The starting design is a 78-residue minibinder that lays its first and third helices against a mostly helical surface of its target, a bacterial thiol:disulfide interchange protein. Nothing here comes from an assay: structures and effects on binding are all a model's predictions.

Target sequence: MKSLINVVRPWVAMACGLVLSASFTLQAASFEEGKDYVTVTGISEAQKPILREFFSYNCPHCYKQEPFVASTVKLLGKNVAFERTPVGVGRPAWELSQLAYYVAQKLNMTKQVHEAIFKQIHEKGEQFTRPEQVKAFFVAQGAKADDVDAAMNSVDAKFSMMNYDSQAELAGIKGVPSLLVNGRYLVTSQVHTPEELAELVKYLAAK

Starting binder: QKKYTKEELFQQRQAVQKAFKALKKDPKNKDKKAKFIKLLKAFKKDSGVDDDDGSLSQYIQARFLREFEELYRDLMSQ

Folding the sequences together gives this model.
């Protein structure tokens, strides 16, 4: 007498399973387009996944944000590449800081000088106003004068400056610092910790 | 009257840059010189740099134009 009860119970359990599928949709994604990021036409990235920071050494908020970005990049580890693009935005001192960024990259000195350039500008009040000051800075950091001259005056330096500006224009940034993931997702969230930003970047990197 | 997008002007800048690289490898080549000059003139016209509106886009176009003119002058002075 009791076998019919057993058959009906499994059949009822299968119907309840469909209700559980509906409840999963109530767990909408933790990040929302238009709130945490916007999709832009963007730029072509040679490597993905990648996080790109648009910045200037002359930007006070960029300087203040340096430890936050560094912690975020450390949390991303090898899973997401990290690159910077310096912006000039029609300001002669910012354009000279773009050149300083290029020279640091070209001479493989970025790790040595990145913080020092920020500190010279924001703690010592000594922004670059002439090309000779950029050269003097790198020579004081131990670079050979001829190597600095070759980098600063190269055709590659001019092409790099124009590429930096093109990246900023195509990314559609409104100011610096700005963060762009995979050349397409511009971060707009007011995140409070490097952990929160790293989770957003990982989410955008996987899209 | 034709307005070019930032993406279209970027493609023109890439073409000018490619033509300059080719000319730099062979500076006395009249065909490469003519191609570079033609592309640069087209970019100047299409960018609307003479109608400067103070925007970031116009700043970028004006900067690129000045840099290419300087690059050409320097190359031809060798």
């Amino acid at each position: 007498m009791k076998s019919l009860i057993n058959v009906v119970r499994p059949w009822v359990a299968m119907a309840c399973g469909l209700v559980l599928s509906a409840s999963f949709t109530l767990q909408a994604a933790s990040f929302e387009e238009g709130k945490d990021y916007v999709t832009v036409t963007g730029i072509s990235e040679a490597q993905k996944p990648i996080l790109r920071e648009f910045f200037s050494y002359n930007c006070p908020h960029c300087y203040k944000q340096e430890p936050f970005v560094a912690s975020t990049v450390k949390l991303l580890g090898k899973n997401v590449a990290f690159e910077r693009t310096p912006v000039g935005v029609g300001r002669p001192a910012w354009e000279l800081s773009q050149l300083a960024y290029y020279v640091a990259q070209k001479l493989n000195m970025t790790k040595q000088v990145h913080e020092a350039i920020f500190k010279q500008i924001h703690e010592k009040g000594e922004q670059f106003t002439r090309p000779e000051q950029v050269k003097a800075f790198f020579v004081a950091q131990g670079a050979k004068a001829d190597d600095v001259d070759a980098a600063m005056n190269s055709v590659d330096a001019k092409f790099s400056m124009m590429n930096y500006d093109s990246q900023a224009e195509l990314a559609g940034i409104k100011g610096v610092p700005s963060l762009l993931v995979n050349g397409r997702y511009l971060v707009t969230s007011q995140v409070h910790t490097p952990e929160e930003l790293a989770e957003l970047v990982k989410y955008l990197a996987a899209k | 009257q034709k307005k070019y997008t930032k993406e279209e002007l970027f493609q023109q800048r890439q073409a000018v840059q490619k033509a300059f690289k080719a000319l730099k490898k062979d500076p006395k080549n009249k065909d490469k010189k003519a191609k570079f000059i033609k592309l640069l003139k087209a970019f100047k016209k299409d960018s609307g740099v003479d109608d400067d509106d103070g925007s970031l886009s116009q700043y970028i176009q004006a900067r690129f134009l000045r840099e290419f003119e300087e690059l050409y002058r320097d190359l031809m002075s060798q």

Along binder helix 1, Lys6, Glu7, Phe10 and Arg13 meet the target around Ser166, Glu169 and Leu170, while Gln17, Phe20, Lys21 and Lys24 cover target Val155 and Phe159. Helix 3 runs from Ser57, hydrogen-bonded to target Glu169, and Tyr59, beside the target's Val89 loop, to Leu71 on target Phe159. In between, Arg63 and Glu67 form salt bridges with target Asp165 and Lys158, respectively.

Q: What does L56W, in binder helix 3, do?

A: Predicted binding is improved, and this mutant becomes the running best. Leu56 only grazes target Val89, whereas tryptophan rests against Val89, Ile173 and Gly175. Its broad ring probably bridges nonpolar loop surfaces that leucine cannot span.

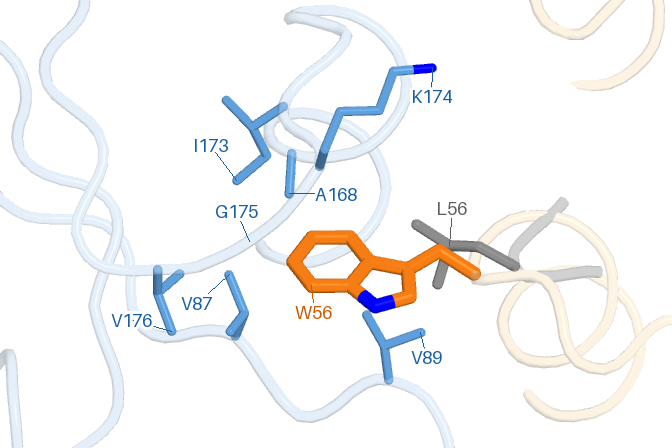
L56W, with the old side chain gray, the new one orange, and target residues including Val89, Ile173 and Gly175 blue. In every panel, a dashed line is a polar contact in that particular model; the description keeps to bonds found in a majority of the models.

Q: With Trp56 in place, how does I60V/F68M fare?

A: It scores above the running best, and both helix 3 replacements are carried forward. The smaller Val60 keeps target Asp165 and Glu169 but gives up Val89. Flexible Met68 lies against target Phe159, whereas Phe68 touches Met162. The helix may settle more comfortably, though neither replacement can be credited alone.

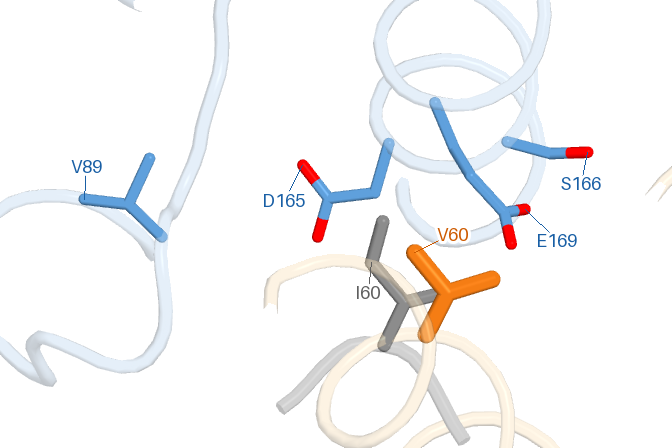
I60V beside target Val89, Asp165, Ser166 and Glu169.

Q: What about Q17Y in helix 1?

A: The predicted effect is strongly negative. Tyrosine still touches target Phe159 but lacks glutamine's hydrogen bond to Asn163, and binder Lys21 loses contact with Phe159. A rigid ring may crowd this spot.

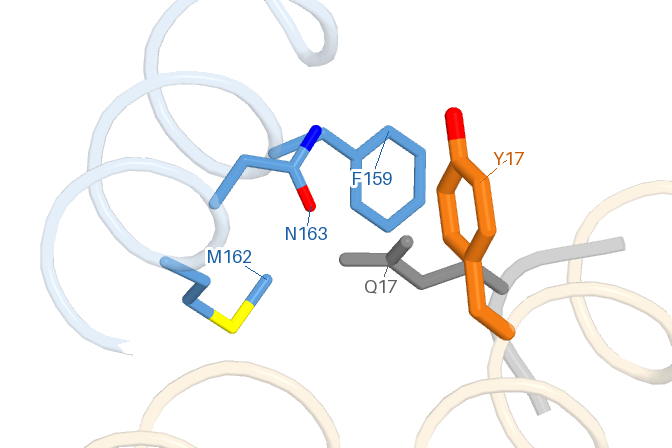
Q17Y beside target Phe159, Met162 and Asn163.

Q: And R13H, one turn earlier?

A: Predicted binding is essentially unchanged, so Arg13 stays. Histidine preserves the hydrogen bond to target Ser166 but not the salt bridge to Glu169, suggesting that this charge pair is dispensable.

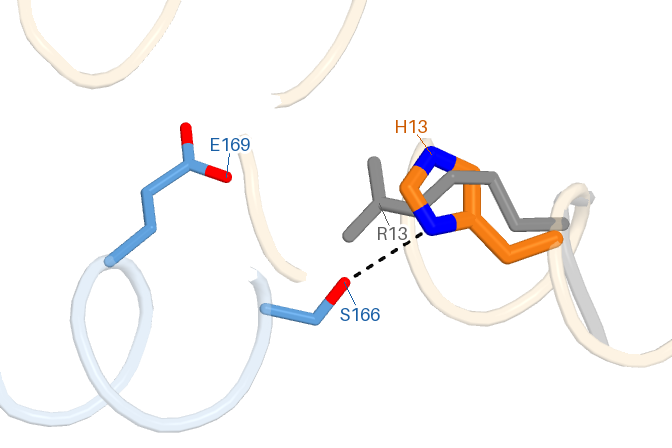
R13H with target Ser166 and Glu169.

Q: What follows from Y59E in helix 3?

A: The mutant scores about level with the running best and is set aside. Glutamate stays against target Val89 and Gly90 but loses tyrosine's contact with Gly88 and its hydrogen bonds to Glu95 and Asp165. Those bonds apparently bring little net benefit.

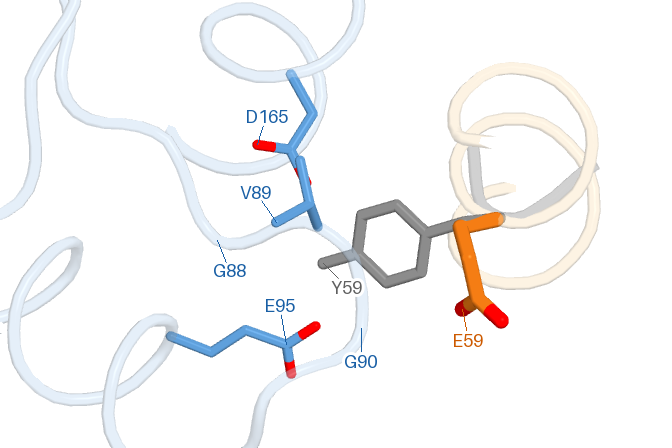
Y59E with target Gly88, Val89, Gly90, Glu95 and Asp165.

Q: How does K21R/E67I, touching both interface helices, compare?

A: The predicted effect is neutral, and neither replacement is kept. Arg21 leans on target Phe159 as lysine does. Ile67 retains target Met162 and trades the salt bridge with Lys158 for nonpolar contact with that same residue, which may compensate.

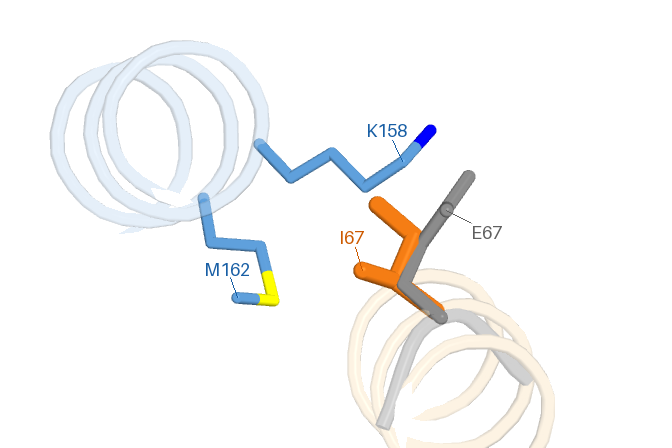
E67I beside target Lys158 and Met162.

Q: What happens with K24Q/V60I?

A: Predicted binding stays about the same, and the running best stands. Gln24 largely lets go of target Val155, while isoleucine, restored at position 60, touches target Asp165 and Glu169 just as valine does. Binder Gln61 loses its hydrogen bond to Glu169 without evident cost.

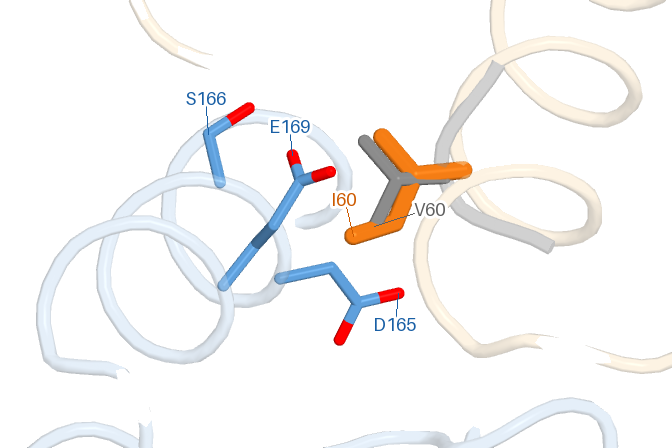
V60I near target Asp165, Ser166 and Glu169.

Q: What does F10R do in helix 1?

A: It roughly ties with the running best and is not adopted. Arginine keeps phenylalanine's contact with target Leu170, perhaps through its hydrocarbon stem, but not that with Ser166. Binder Lys6 loses its hydrogen bond to the target's Glu169 backbone, while binder Arg66 gains a salt bridge to target Glu95, possibly an offset.

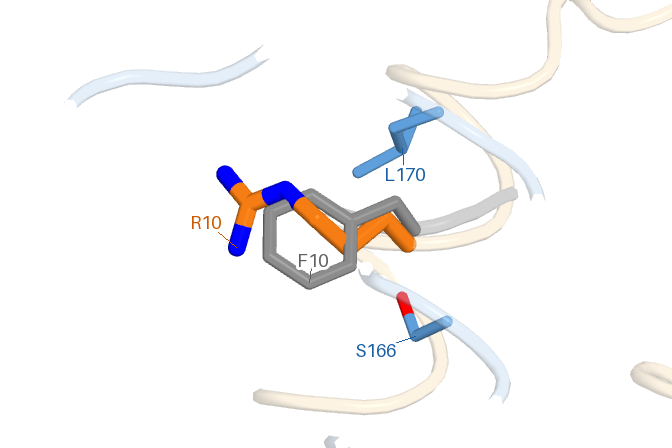
F10R with target Ser166 and Leu170.

Q: What about K6Y, early in the same helix?

A: Predicted binding is reduced. Tyrosine remains against target Glu169 but does not reproduce lysine's hydrogen bond to its backbone. A long, flexible amine probably suits this acidic site better than a ring.

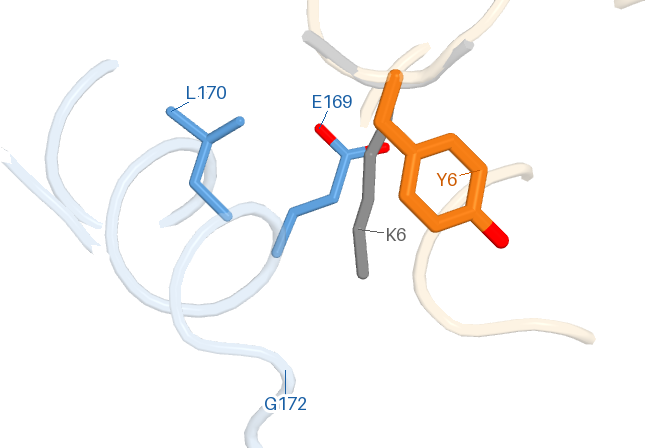
K6Y beside target Glu169, Leu170 and Gly172.

Q: And K6F?

A: This mutant scores far below the running best. Phenylalanine likewise touches target Glu169 without the backbone hydrogen bond. The contacts do not explain why it fares worse than tyrosine.

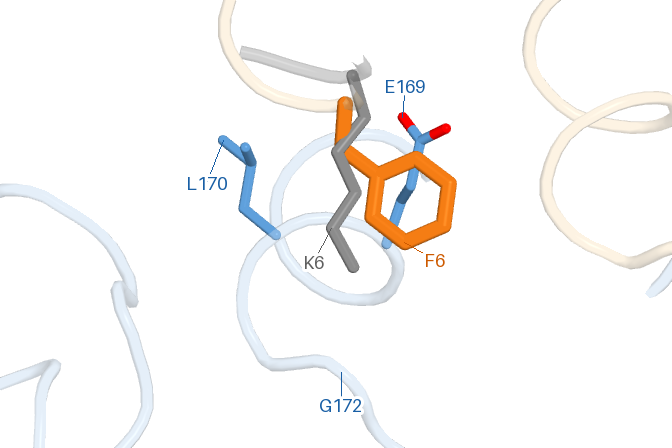
K6F beside target Glu169, Leu170 and Gly172.

Q: What comes of Q17Y/W56E?

A: Predicted binding is sharply reduced. Tyr17 again lacks the bond to target Asn163. Glu56 finds no lasting partner, whereas Trp56 in the running best nestles among target Val87, Val89, Ala168 and Ile173. A charge likely suits that nonpolar patch poorly, but Q17Y is very damaging alone, so the share due to W56E is unknown.

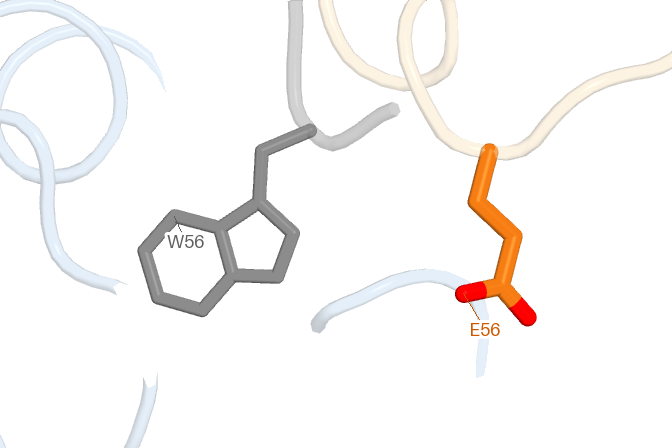
W56E, with the old binder overlaid on the new pose and no target residue near enough to draw.

Q: Where does R13Q/V60I land?

A: It scores about even with the running best, which stays. Like histidine, Gln13 holds target Ser166 without the Glu169 salt bridge, and Ile60 keeps valine's partners. Binder Trp56 exchanges target Ile173 for Glu169, with no apparent net effect.

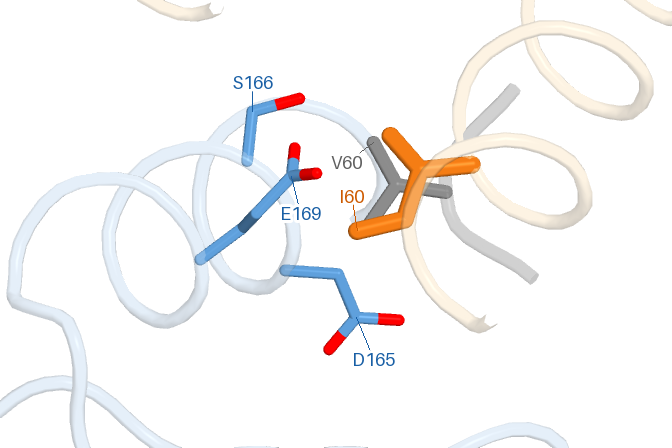
V60I with target Asp165, Ser166 and Glu169.

Q: What does E67I do by itself?

A: The predicted effect is negligible, and Glu67 is retained. Isoleucine again lies against target Lys158 and Met162, supporting the idea that nonpolar contact can stand in for this salt bridge.

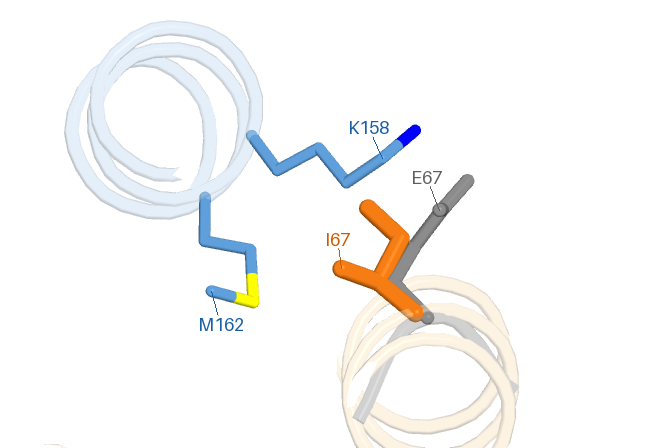
E67I with target Lys158 and Met162.

Q: How does K6N/F20L, both in helix 1, fare?

A: It scores below the running best. The short Asn6 touches target Glu169 but misses its backbone hydrogen bond, and Leu20 keeps target Phe159 while losing Val155. The result fits the other Lys6 mutants, although either replacement could contribute.

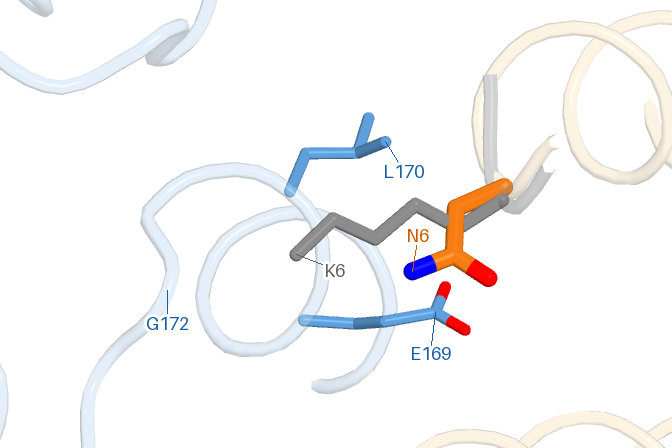
K6N near target Glu169, Leu170 and Gly172.

Q: What about K6Y/Q17R?

A: The predicted effect is large and negative. Tyr6 again forfeits the backbone bond to target Glu169, yet Arg17 keeps both of glutamine's target partners, Phe159 and Asn163. The drop exceeds that of K6Y alone, so arginine's bulk or charge may be unwelcome, though its contacts show no cause.

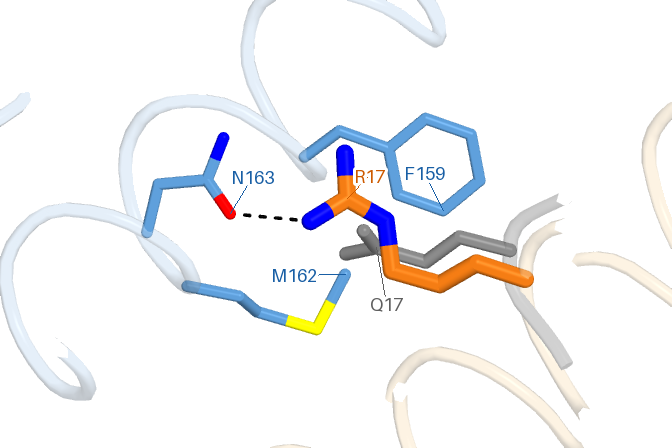
Q17R with target Phe159, Met162 and Asn163.

Q: What happens with R13M/E67R?

A: Predicted binding is greatly reduced. Met13 makes neither the hydrogen bond to target Ser166 nor the salt bridge to Glu169. Arg67 keeps target Met162 but puts a positive charge where glutamate pairs with Lys158. Since each salt bridge can go separately, charge repulsion or the missing Ser166 bond is a plausible cause, but this mutant cannot separate them.

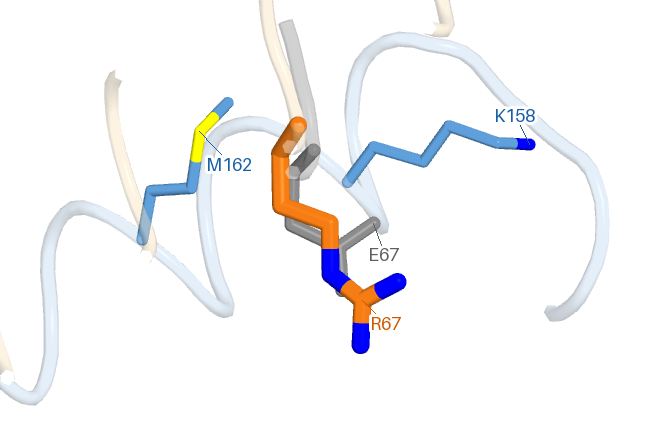
E67R beside target Lys158 and Met162.

Q: How does Q17M/Y59L compare?

A: It scores above the running best and takes its place. Met17 lies against target Phe159 without bonding to Asn163, which binder Gln14 now engages. Leu59 keeps only target Val89, shedding tyrosine's other contacts, including the hydrogen bonds to Glu95 and Asp165. Nonpolar side chains without rings may fit both spots well, but neither replacement is tested alone.

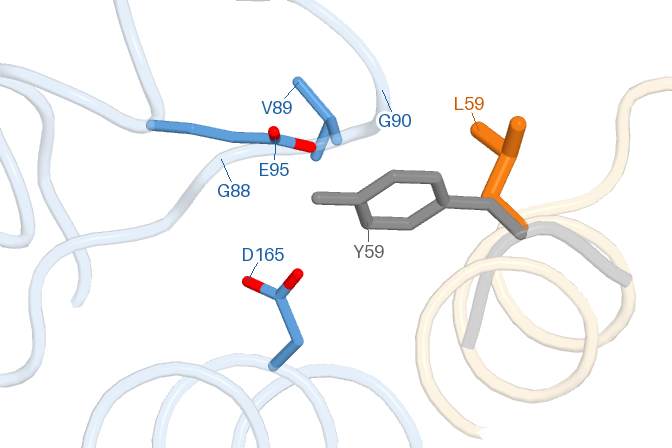
Y59L with target Gly88, Val89, Gly90, Glu95 and Asp165.

The best design overall carries Q17M/L56W/Y59L/I60V/F68M. It scores far above the starting design, and its interface is predicted with confidence.

Final binder: QKKYTKEELFQQRQAVMKAFKALKKDPKNKDKKAKFIKLLKAFKKDSGVDDDDGSWSQLVQARFLREMEELYRDLMSQ

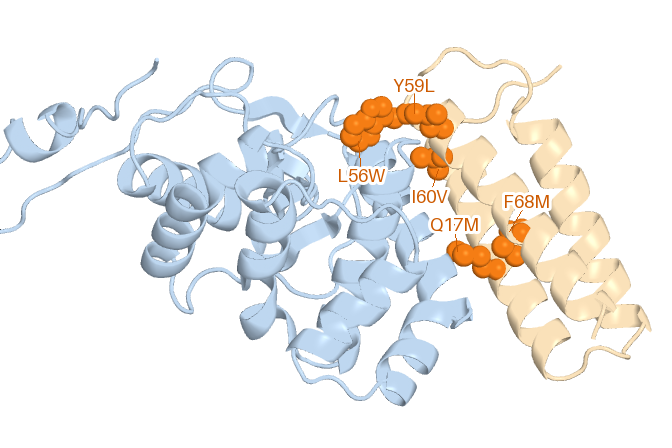
The final complex, with the target pale blue, the binder pale orange, and side chains that differ from the start as orange spheres.

The predictions favor a binder that covers two nonpolar areas of this target. At target Val87, Val89, Ala168 and Ile173, they favor a large aromatic at binder position 56, the only gain traced to a single replacement, with Leu59 alongside. Around target Phe159, they favor a nonpolar cluster of binder Met17, Phe20, Met68 and Leu71, although each methionine arrives with a second replacement.

Among the binder's polar positions, lysine is preferred at 6, reaching the target's Glu169 backbone, and position 13 accepts arginine, histidine or glutamine, all of which bond to target Ser166. Binder position 60 takes valine or isoleucine, and 67 takes glutamate or isoleucine. Binder Arg63, between target Glu95 and Asp165, and Phe64, on target Met162, sit in both the starting and final interfaces, but their importance is untested.

The predictions disfavor aromatic rings at binder position 6 and tyrosine at 17. On the weaker evidence of paired replacements, they also argue against arginine at 17, an acid at 56, and a nonpolar residue at 13 combined with a positive charge at 67, facing target Lys158.